# Editing a nanobody against RecX

Our target is the regulatory protein RecX from Xanthomonas campestris pv. campestris.

Target sequence: MSEQAPAPKRGRRFKEQTPVQRALGLLVRREHSKKELNRKLQARGIEPEAAQAAVERLAGEGWQDDVRFAASVVRNRASSGYGPLHIRAELGTHGLDSDAVSAAMATFEGDWTENALDLIRRRFGEDGPVDLAQRRKAADLLARRGFDGNSIRLATRFDLED

Starting nanobody, numbered sequentially along its chain: EVQLVESGGGLVQPGGSLRLSCAASGFRFSLWSMSWVRQAPGKGLEWIGRIYVNGKTNYNPSLESLVTISRDNSKNTLYLQMNSLRAEDTATYYCARHRSGSHSNSVDALGYWGQGTTVTVSS

Here is the predicted structure of the unmutated complex.
């Protein structure tokens, strides 16, 4: 008894999605990087060359765009209480070079220190941390969220004016 | 209690300049974003600009060439410098503090307001 024949493919039926259709379905829900889209298609069993061809086609047609993706990450993470160090690292995992990462970061129109203050006020109240133990917790939280030392220092100085 | 008191308004000739001040008390001024807003007679509120905690500014594009916002945290004072004033700049000018977590550059993001100071630009 030899090996069993592989299961037949279903690509000829109207209801099965092509690689392009699958990728487009993902992009309709949110922006994706080329790297992320390729990975998701290959996780569905699509051959690497077919996945890349679908992604390149959709990029050429303007449905996929790493620049638009990167800007959307900056907006979404900033509004979710993440700092610039976290966001730069995340963008780097998508294969964006340092120039592309810097261009995306430049789309942020606010103040990272003010974002840090907003997070601390949400956690500790409008008056901020009230003692040294809470200040240490606040600084730790901001560091874990990827805020820089300057933002951490200013955002945990609530007690200096009392 | 949060208090914002504007001053420096008055009568100025067209083409003139004027500097408005806003004295803040009752809160940690250096840790809050601040804005200037104006209201011309018979018109709605017009957001002028915002100054962030780090000193960065963002202006209403239609006013950007006419105004400069600054702050002096050691004096708890917000400033609005206006240049090349015209009759259309006649208005009551307000300073205001942004609510925490407000990201919009609009009057809806403002939680505390001063009483206003009136600027009249007239020959």
């Amino acid at each position: 008894m030899s090996e069993q024949a592989p299961a037949p493919k279903r690509g000829r039926r109207f209801k099965e999605q092509t690689p392009v259709q699958r990728a487009l379905g993902l992009l309709v829900r949110r922006e994706h990087s080329k790297k992320e889209l390729n990975r998701k298609l290959q996780a569905r069993g699509i051959e690497p060359e077919a996945a890349q061809a679908a992604v390149e086609r959709l990029a050429g047609e303007g449905w996929q765009d790493d620049v638009r993706f990167a800007a959307s990450v900056v907006r979404n993470r900033a509004s979710s209480g993440y700092g610039p160090l976290h966001i730069r690292a995340e963008l780097g995992t998508h294969g964006l070079d340092s120039d592309a990462v810097s261009a995306a970061m430049a789309t942020f129109e606010g103040d990272w220190t003010e974002n840090a203050l907003d997070l601390i006020r949400r956690r500790f109240g409008e008056d901020g941390p009230v003692d040294l133990a809470q200040r240490r917790k606040a600084a730790d939280l901001l560091a874990r969220r990827g805020f820089d030392g300057n933002s951490i220092r200013l955002a945990t100085r609530f007690d200096l004016e009392d | 209690e949060v208090q914002l008191v504007e001053s420096g308004g008055g009568l100025v000739q067209p083409g003139g300049s004027l500097r408005l001040s806003c004295a803040a008390s009752g809160f940690r001024f250096s840790l809050w974003s601040m804005s200037w807003v104006r209201q011309a007679p018979g018109k709605g509120l017009e957001w002028i600009g915002r100054i962030y905690v780090n000193g960065k500014t963002n202006y209403n594009p239609s006013l950007e060439s006419l105004v400069t916002i600054s702050r002096d945290n050691s004096k708890n004072t917000l400033y609005l410098q206006m240049n090349s004033l015209r009759a259309e700049d006649t208005a009551t000018y307000y300073c205001a503090r942004h609510r925490s977590g407000s990201h919009s550059n609009s009057v809806d993001a403002l939680g505390y307001w001063g009483q206003g100071t009136t600027v009249t630009v007239s020959s």

Every effect we discuss rests on how a structure prediction model rates the interface, so structures and outcomes alike are computed, not measured.

## W32V

We begin in CDR1, where the binder's W32 lies against the target's R121 and E126, and we replace it with valine. Compared with the starting design, our first template, this mutant is predicted to be severely damaging. V32 only grazes target R121 and no longer reaches E126. The broad indole ring probably covers these long side chains in a way that valine cannot, and W32 stays.

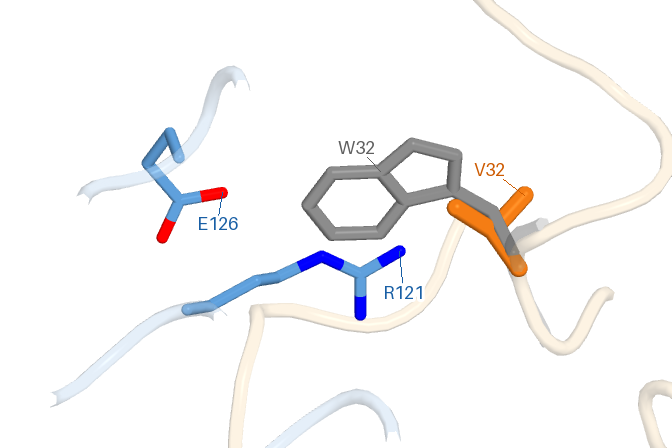
W32V beside target R121 and E126, with the old side chain in gray, the new one in orange and target residues in blue. Here and below, any dashes link polar atoms that lie close in one sampled model; the discussion ignores those that don't recur across predictions.

## R28Y/K56Y

Next, two basic residues become tyrosine. R28, in CDR1, hydrogen-bonds to the backbone of target R157 and F158, rests against F158 and E161, and forms a salt bridge with E161. K56, in CDR2, hydrogen-bonds to the backbone of target E109.

The pair is predicted to destabilize the complex and is dropped. Y28 simply leans on target R157, and Y56 finds no lasting partner. The lost polar contacts are a plausible cause, though we cannot divide the blame.

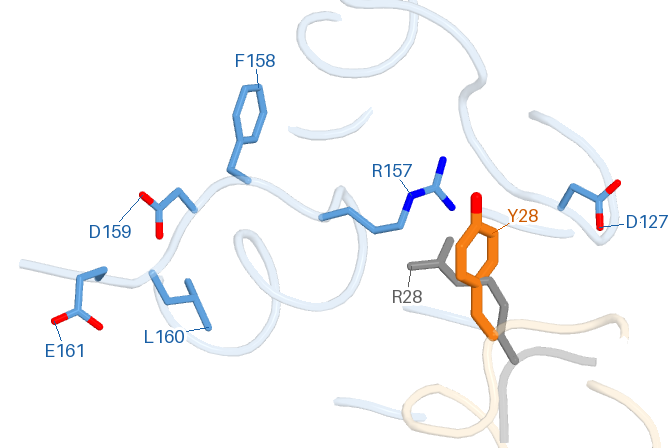
R28Y with target D127 and the stretch from R157 to E161.

## K56R/N105D

Here K56, with its bond to the target's E109 backbone, becomes arginine, while N105, a CDR3 residue with no stable contact, becomes aspartate. This mutant is predicted to be damaging, so the template stands. R56 only brushes target F108, E109 and G110, and D105 remains unengaged. The cost may come from the missing bond or from adding negative charge to a binder facing an acid-rich surface.

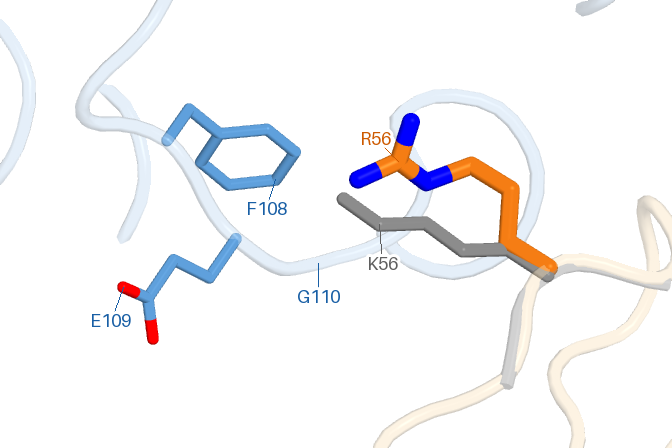
K56R near target F108, E109 and G110.

## S30N/K56N

Now asparagine replaces both S30 in CDR1, which hydrogen-bonds to target E161, and K56, the partner of target E109. The edits are predicted to be tolerated, with no gain to carry forward. N30 has no consistent contact, and N56 just skims target G110. Both hydrogen bonds disappear at little apparent cost, which suggests that neither is essential.

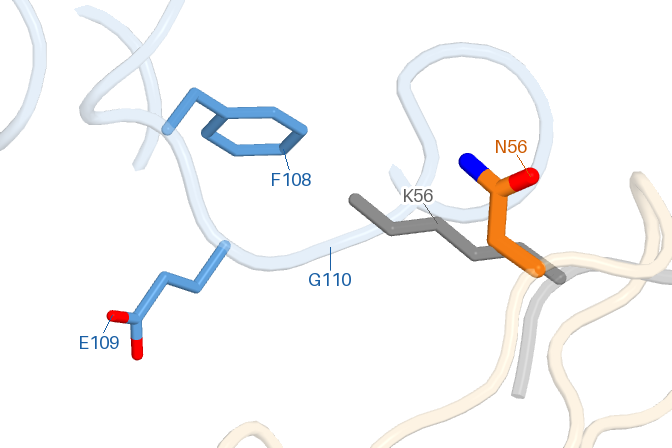
K56N alongside the target loop from F108 to G110.

## L31V/H103S

In CDR1, L31 nestles against target L117, L154 and F158, and its backbone bonds to target R121. In CDR3, H103 lightly touches target N115 and D118. Shrinking them to valine and serine is predicted to be about neutral, and we keep the template. V31 retains everything except the contact with target F158, while S103 has no regular partner. A smaller hydrophobic residue seems adequate at position 31.

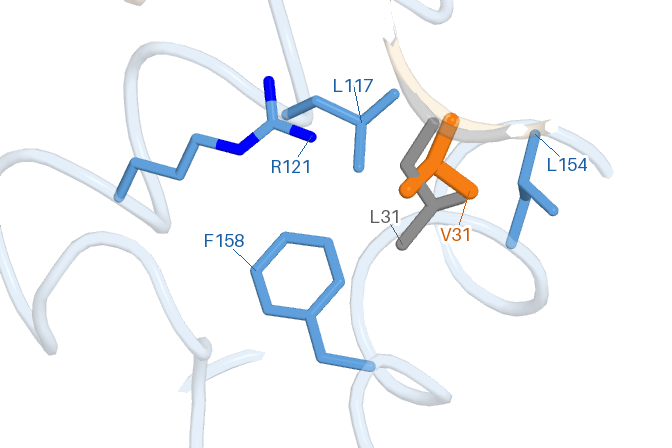
L31V among target L117, R121, L154 and F158.

## R97N/G101K

Both of these edits fall in CDR3, where R97 forms a salt bridge with target E126 and the backbone of G101 bonds to target D118. Together they are predicted to destabilize the complex greatly, and neither is kept.

N97 loses the salt bridge. K101 keeps the backbone bond, lies against target D118 and bonds to the backbone of target S79, but it also sits close to the target's positive R122. Either the lost charge pair or this repulsion could outweigh the added contacts.

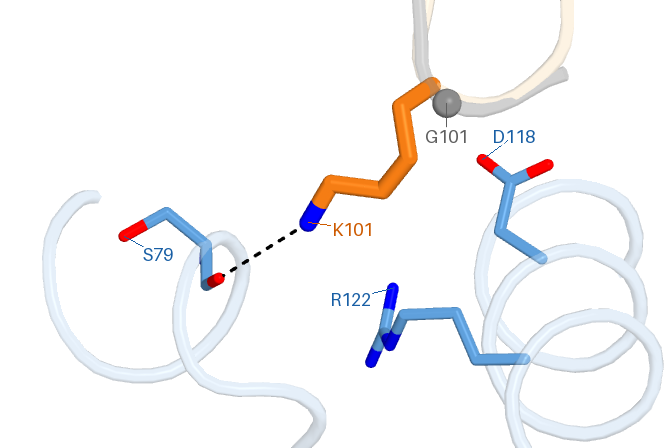
G101K with target S79, D118 and R122.

## Y52R/K56T

Turning to CDR2, we put arginine in place of Y52, which rests on target G110 and D111, and threonine in place of K56, which bonds to target E109. The prediction is a damaging one, and the template is unchanged.

T56 holds no contact. R52 forms a salt bridge with target E114, but the binder's R50 loses its own bridge to that residue. We appear to give up an aromatic contact merely to exchange one arginine for another.

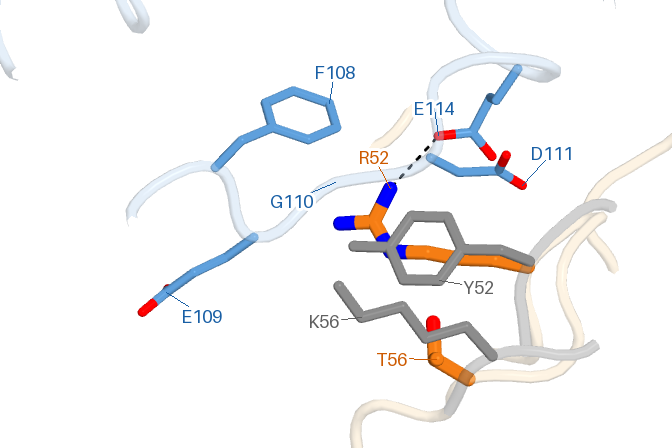
Y52R/K56T with target F108 through D111, and E114.

## L31M/L110A

This mutant puts methionine at L31, which sits against target L117, L154 and F158, and alanine at the binder's L110, a CDR3 position without a steady target contact. It is predicted to be slightly advantageous and becomes the template.

M31 still touches target L117 and F158 and keeps the backbone bond to R121. The binder shifts, bringing its S100 onto target R121 while its V53 lets go of target D111 and E114. That repositioning may explain the small gain, and either edit could cause it.

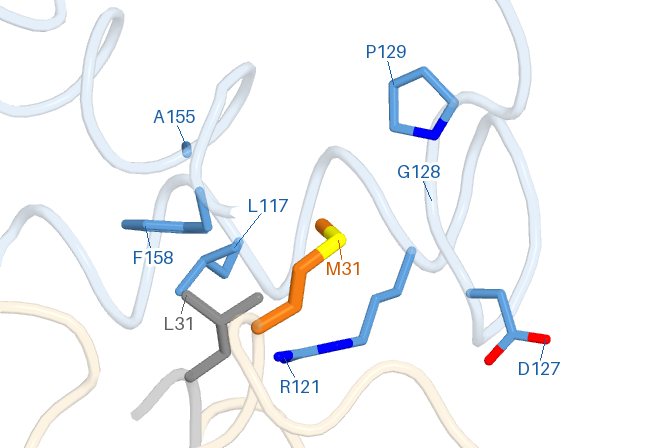
L31M amid target residues including L117, R121, A155 and F158.

## M31L/H103Y

In the shifted template, M31 contacts target L117, F158 and R121, while H103 now lies against target G110, D111 and E114, hydrogen-bonding to the D111 backbone and to N115. We restore leucine at 31 and place tyrosine at 103.

The combination is predicted to destabilize the complex, so we set it aside. L31 makes the same contacts as methionine, but Y103 trades the histidine's network for a hydrogen bond to target D118, and the binder moves again. Tyrosine may be too large for the niche that histidine occupies.

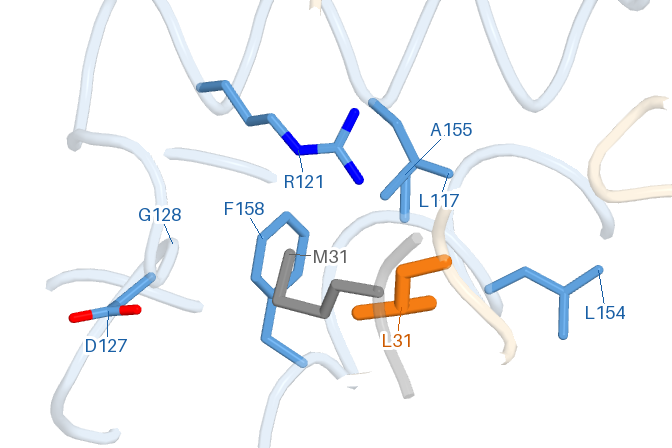
M31L with nearby target residues, including L117, R121, L154 and F158.

## S33N/N54D

S33, in CDR1, hydrogen-bonds to target E114, and N54, in CDR2, scarcely reaches target L154. Changing them to asparagine and aspartate is predicted to stabilize the complex, and both edits enter the template.

N33 preserves the bond to target E114, and D54 settles against L154. The backbones of binder S30 and V53 gain bonds to target R157, although binder R50 loses its bridge to E114. A closer fit around target L154 and R157 is a reasonable explanation.

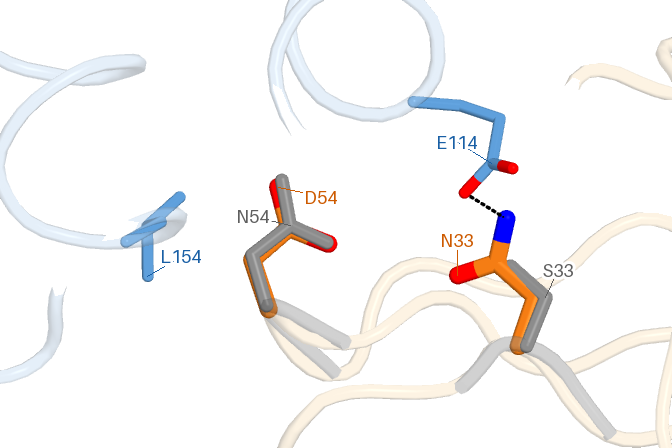
S33N/N54D with target E114 and L154.

## Y52R/V53L

These edits are neighbors in CDR2. Y52 rests on target D111, while V53 touches target L117 and bonds through its backbone to target R157. The mutant is predicted to be damaging and goes no further.

L53 reproduces the valine's contacts, and R52 stays against target D111 while adding a salt bridge to it. However, binder D54 comes away from target L154. The new charge pair apparently fails to make up for a disturbed loop.

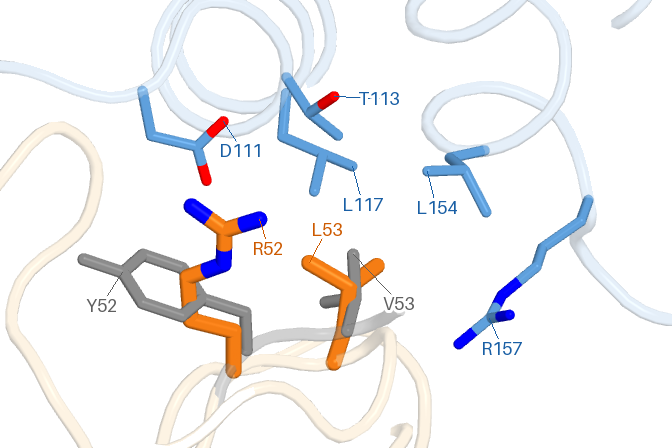
Y52R/V53L with target D111, T113, L117, L154 and R157.

## G101K

We now take lysine at CDR3 position 101 on its own. In this template, the backbone of G101 hydrogen-bonds to target E114. The edit is predicted to be highly damaging, and glycine stays. The binder can no longer be placed reliably, so there are no new contacts to interpret. Perhaps the loop needs glycine's small size or flexibility, which would also fit the result for R97N/G101K.

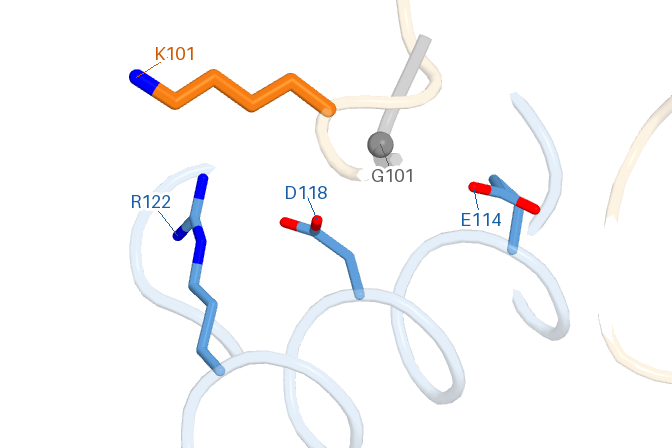
G101K shown with target E114, D118 and R122.

## M31L/N33S

Here two CDR1 positions return to their starting residues. M31 currently lies against target A155 and R157, with its backbone bonded to R121, and N33 bonds to target E114. The double reversal is predicted to be tolerated, leaving the template as it is.

L31 touches target L117 and keeps the bond to R121, and S33 still bonds to target E114. This hints that the retained edits, N54D and L110A, matter more than their original partners, although neither is tested alone.

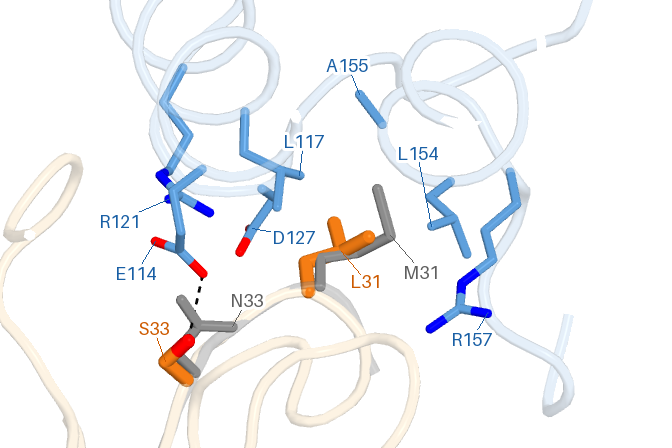
M31L/N33S with target residues including E114, L117, R121, A155 and R157.

## D54W/R99W

Tryptophan now replaces both D54 in CDR2, which rests against target L154, and R99 in CDR3, which only grazes target E114. These edits are predicted to destabilize the complex severely and are discarded. No trustworthy arrangement of the two proteins emerges, so contacts cannot tell us why. Two bulky rings may simply be more than these loops can accommodate.

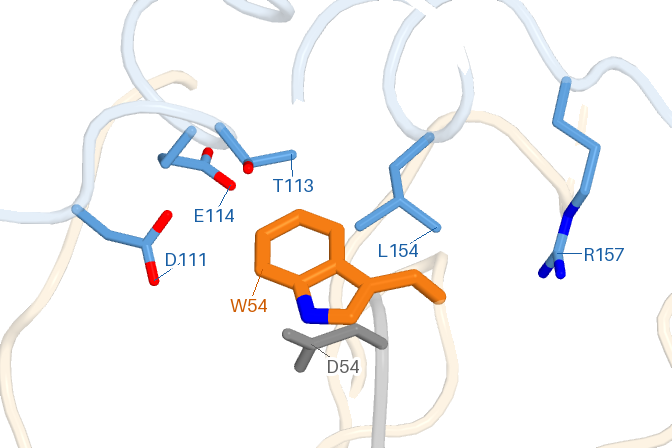
D54W with target D111, T113, E114, L154 and R157.

## M31L/H98D

We again put leucine at M31, which contacts target R121, A155 and R157, this time with aspartate at H98, a CDR3 residue lacking any stable target contact. The result is predicted to be very damaging, and the template holds.

The binder's placement is too uncertain for us to read contacts. Since leucine at 31 is acceptable in other designs, suspicion falls on H98D. It might alter the shape of CDR3 or bring an unwelcome charge toward the target's acidic residues.

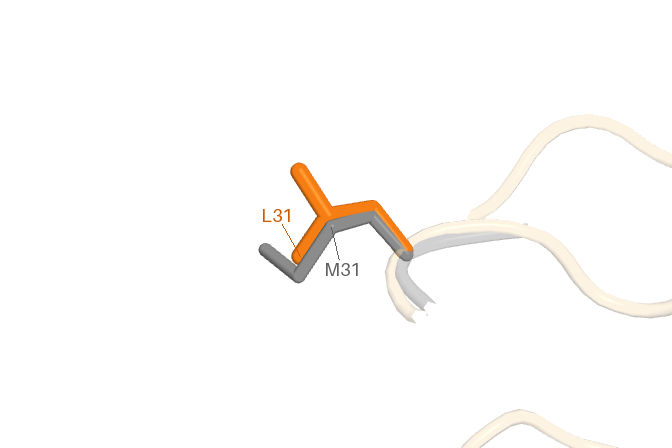
M31L, with the old binder laid onto the new pose and no target residue close enough to draw.

## Y52K

This mutant changes only Y52, the CDR2 ring lying on target D111, to lysine. We see a large predicted destabilization, so tyrosine remains.

K52 forms a salt bridge with target D111, but binder D54 now sits near that same negative charge and loses target L154. Binder S100 also loses its hydrogen bonds to target D118 and R121. Taken with both Y52R mutants, this suggests that the ring helps seat the binder in a way that a flexible, positive side chain does not.

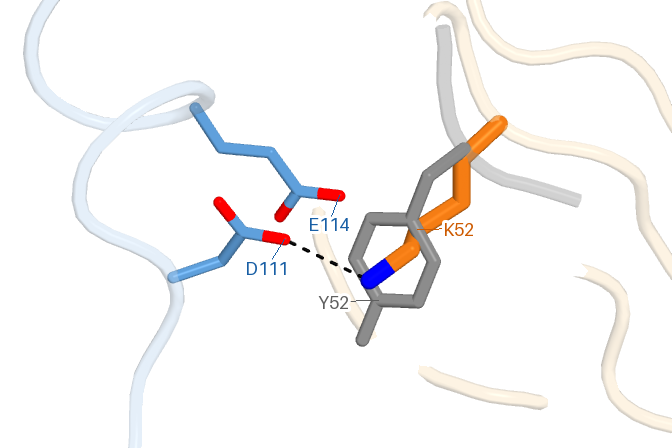
Y52K beside target D111 and E114.

## S30K

In CDR1, S30 holds the target through a bond from its own backbone to target R157. Replacing it with lysine is predicted to be advantageous, and this mutant becomes the template.

K30 keeps that bond, lies along target R157, adds a hydrogen bond to its backbone and forms a salt bridge with target D159. Lysine's length and charge probably let it reach partners that serine cannot, without giving up the existing contact.

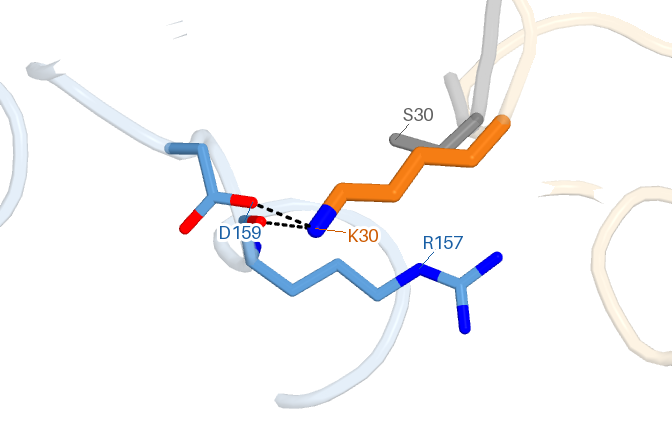
S30K beside target R157 and D159.

## S30K/L31M/S33N/N54D/L110A

Our best design carries these five edits, which together are predicted to stabilize the complex greatly relative to the start. Its interface is modelled with confidence.

Final sequence: EVQLVESGGGLVQPGGSLRLSCAASGFRFKMWNMSWVRQAPGKGLEWIGRIYVDGKTNYNPSLESLVTISRDNSKNTLYLQMNSLRAEDTATYYCARHRSGSHSNSVDAAGYWGQGTTVTVSS

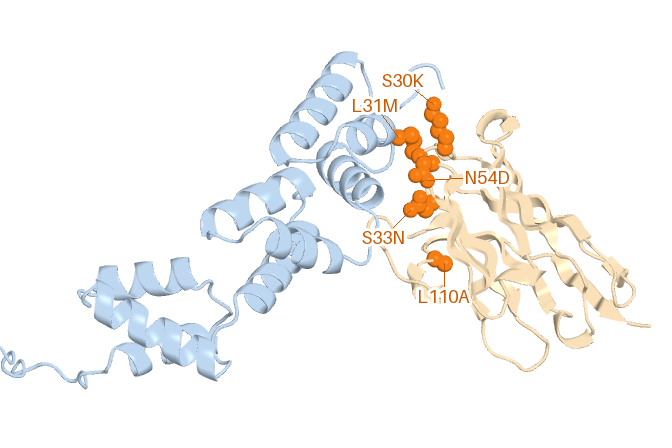
The whole final complex, with the target in pale blue, the binder in pale orange and side chains that differ from the start as orange spheres.

So what does RecX want from a binder? In CDR1, the predictions favor tryptophan at 32 against target R121 and E126, and lysine at 30 reaching target R157 and D159. Arginine at 28 appears useful for bonding to the target's backbone. Position 31 accepts several hydrophobic side chains, and 33 accepts serine or asparagine as a partner for target E114.

In CDR2, they favor tyrosine at 52 on target D111, with V53 against target L117 and aspartate at 54 against target L154. In CDR3, they favor glycine at 101 and, on less direct evidence, R97 paired with target E126, S100 bonded to target D118 and R121, and H103 beside target D111 and N115.

The predictions argue against shrinking W32 to valine or placing a positive side chain at 52 or 101. Paired edits also warn against tryptophans at 54 and 99 and an acid at 98. Although this surface is rich in acidic residues, a new salt bridge is not enough by itself: the one predicted to help adds to the contacts already in place.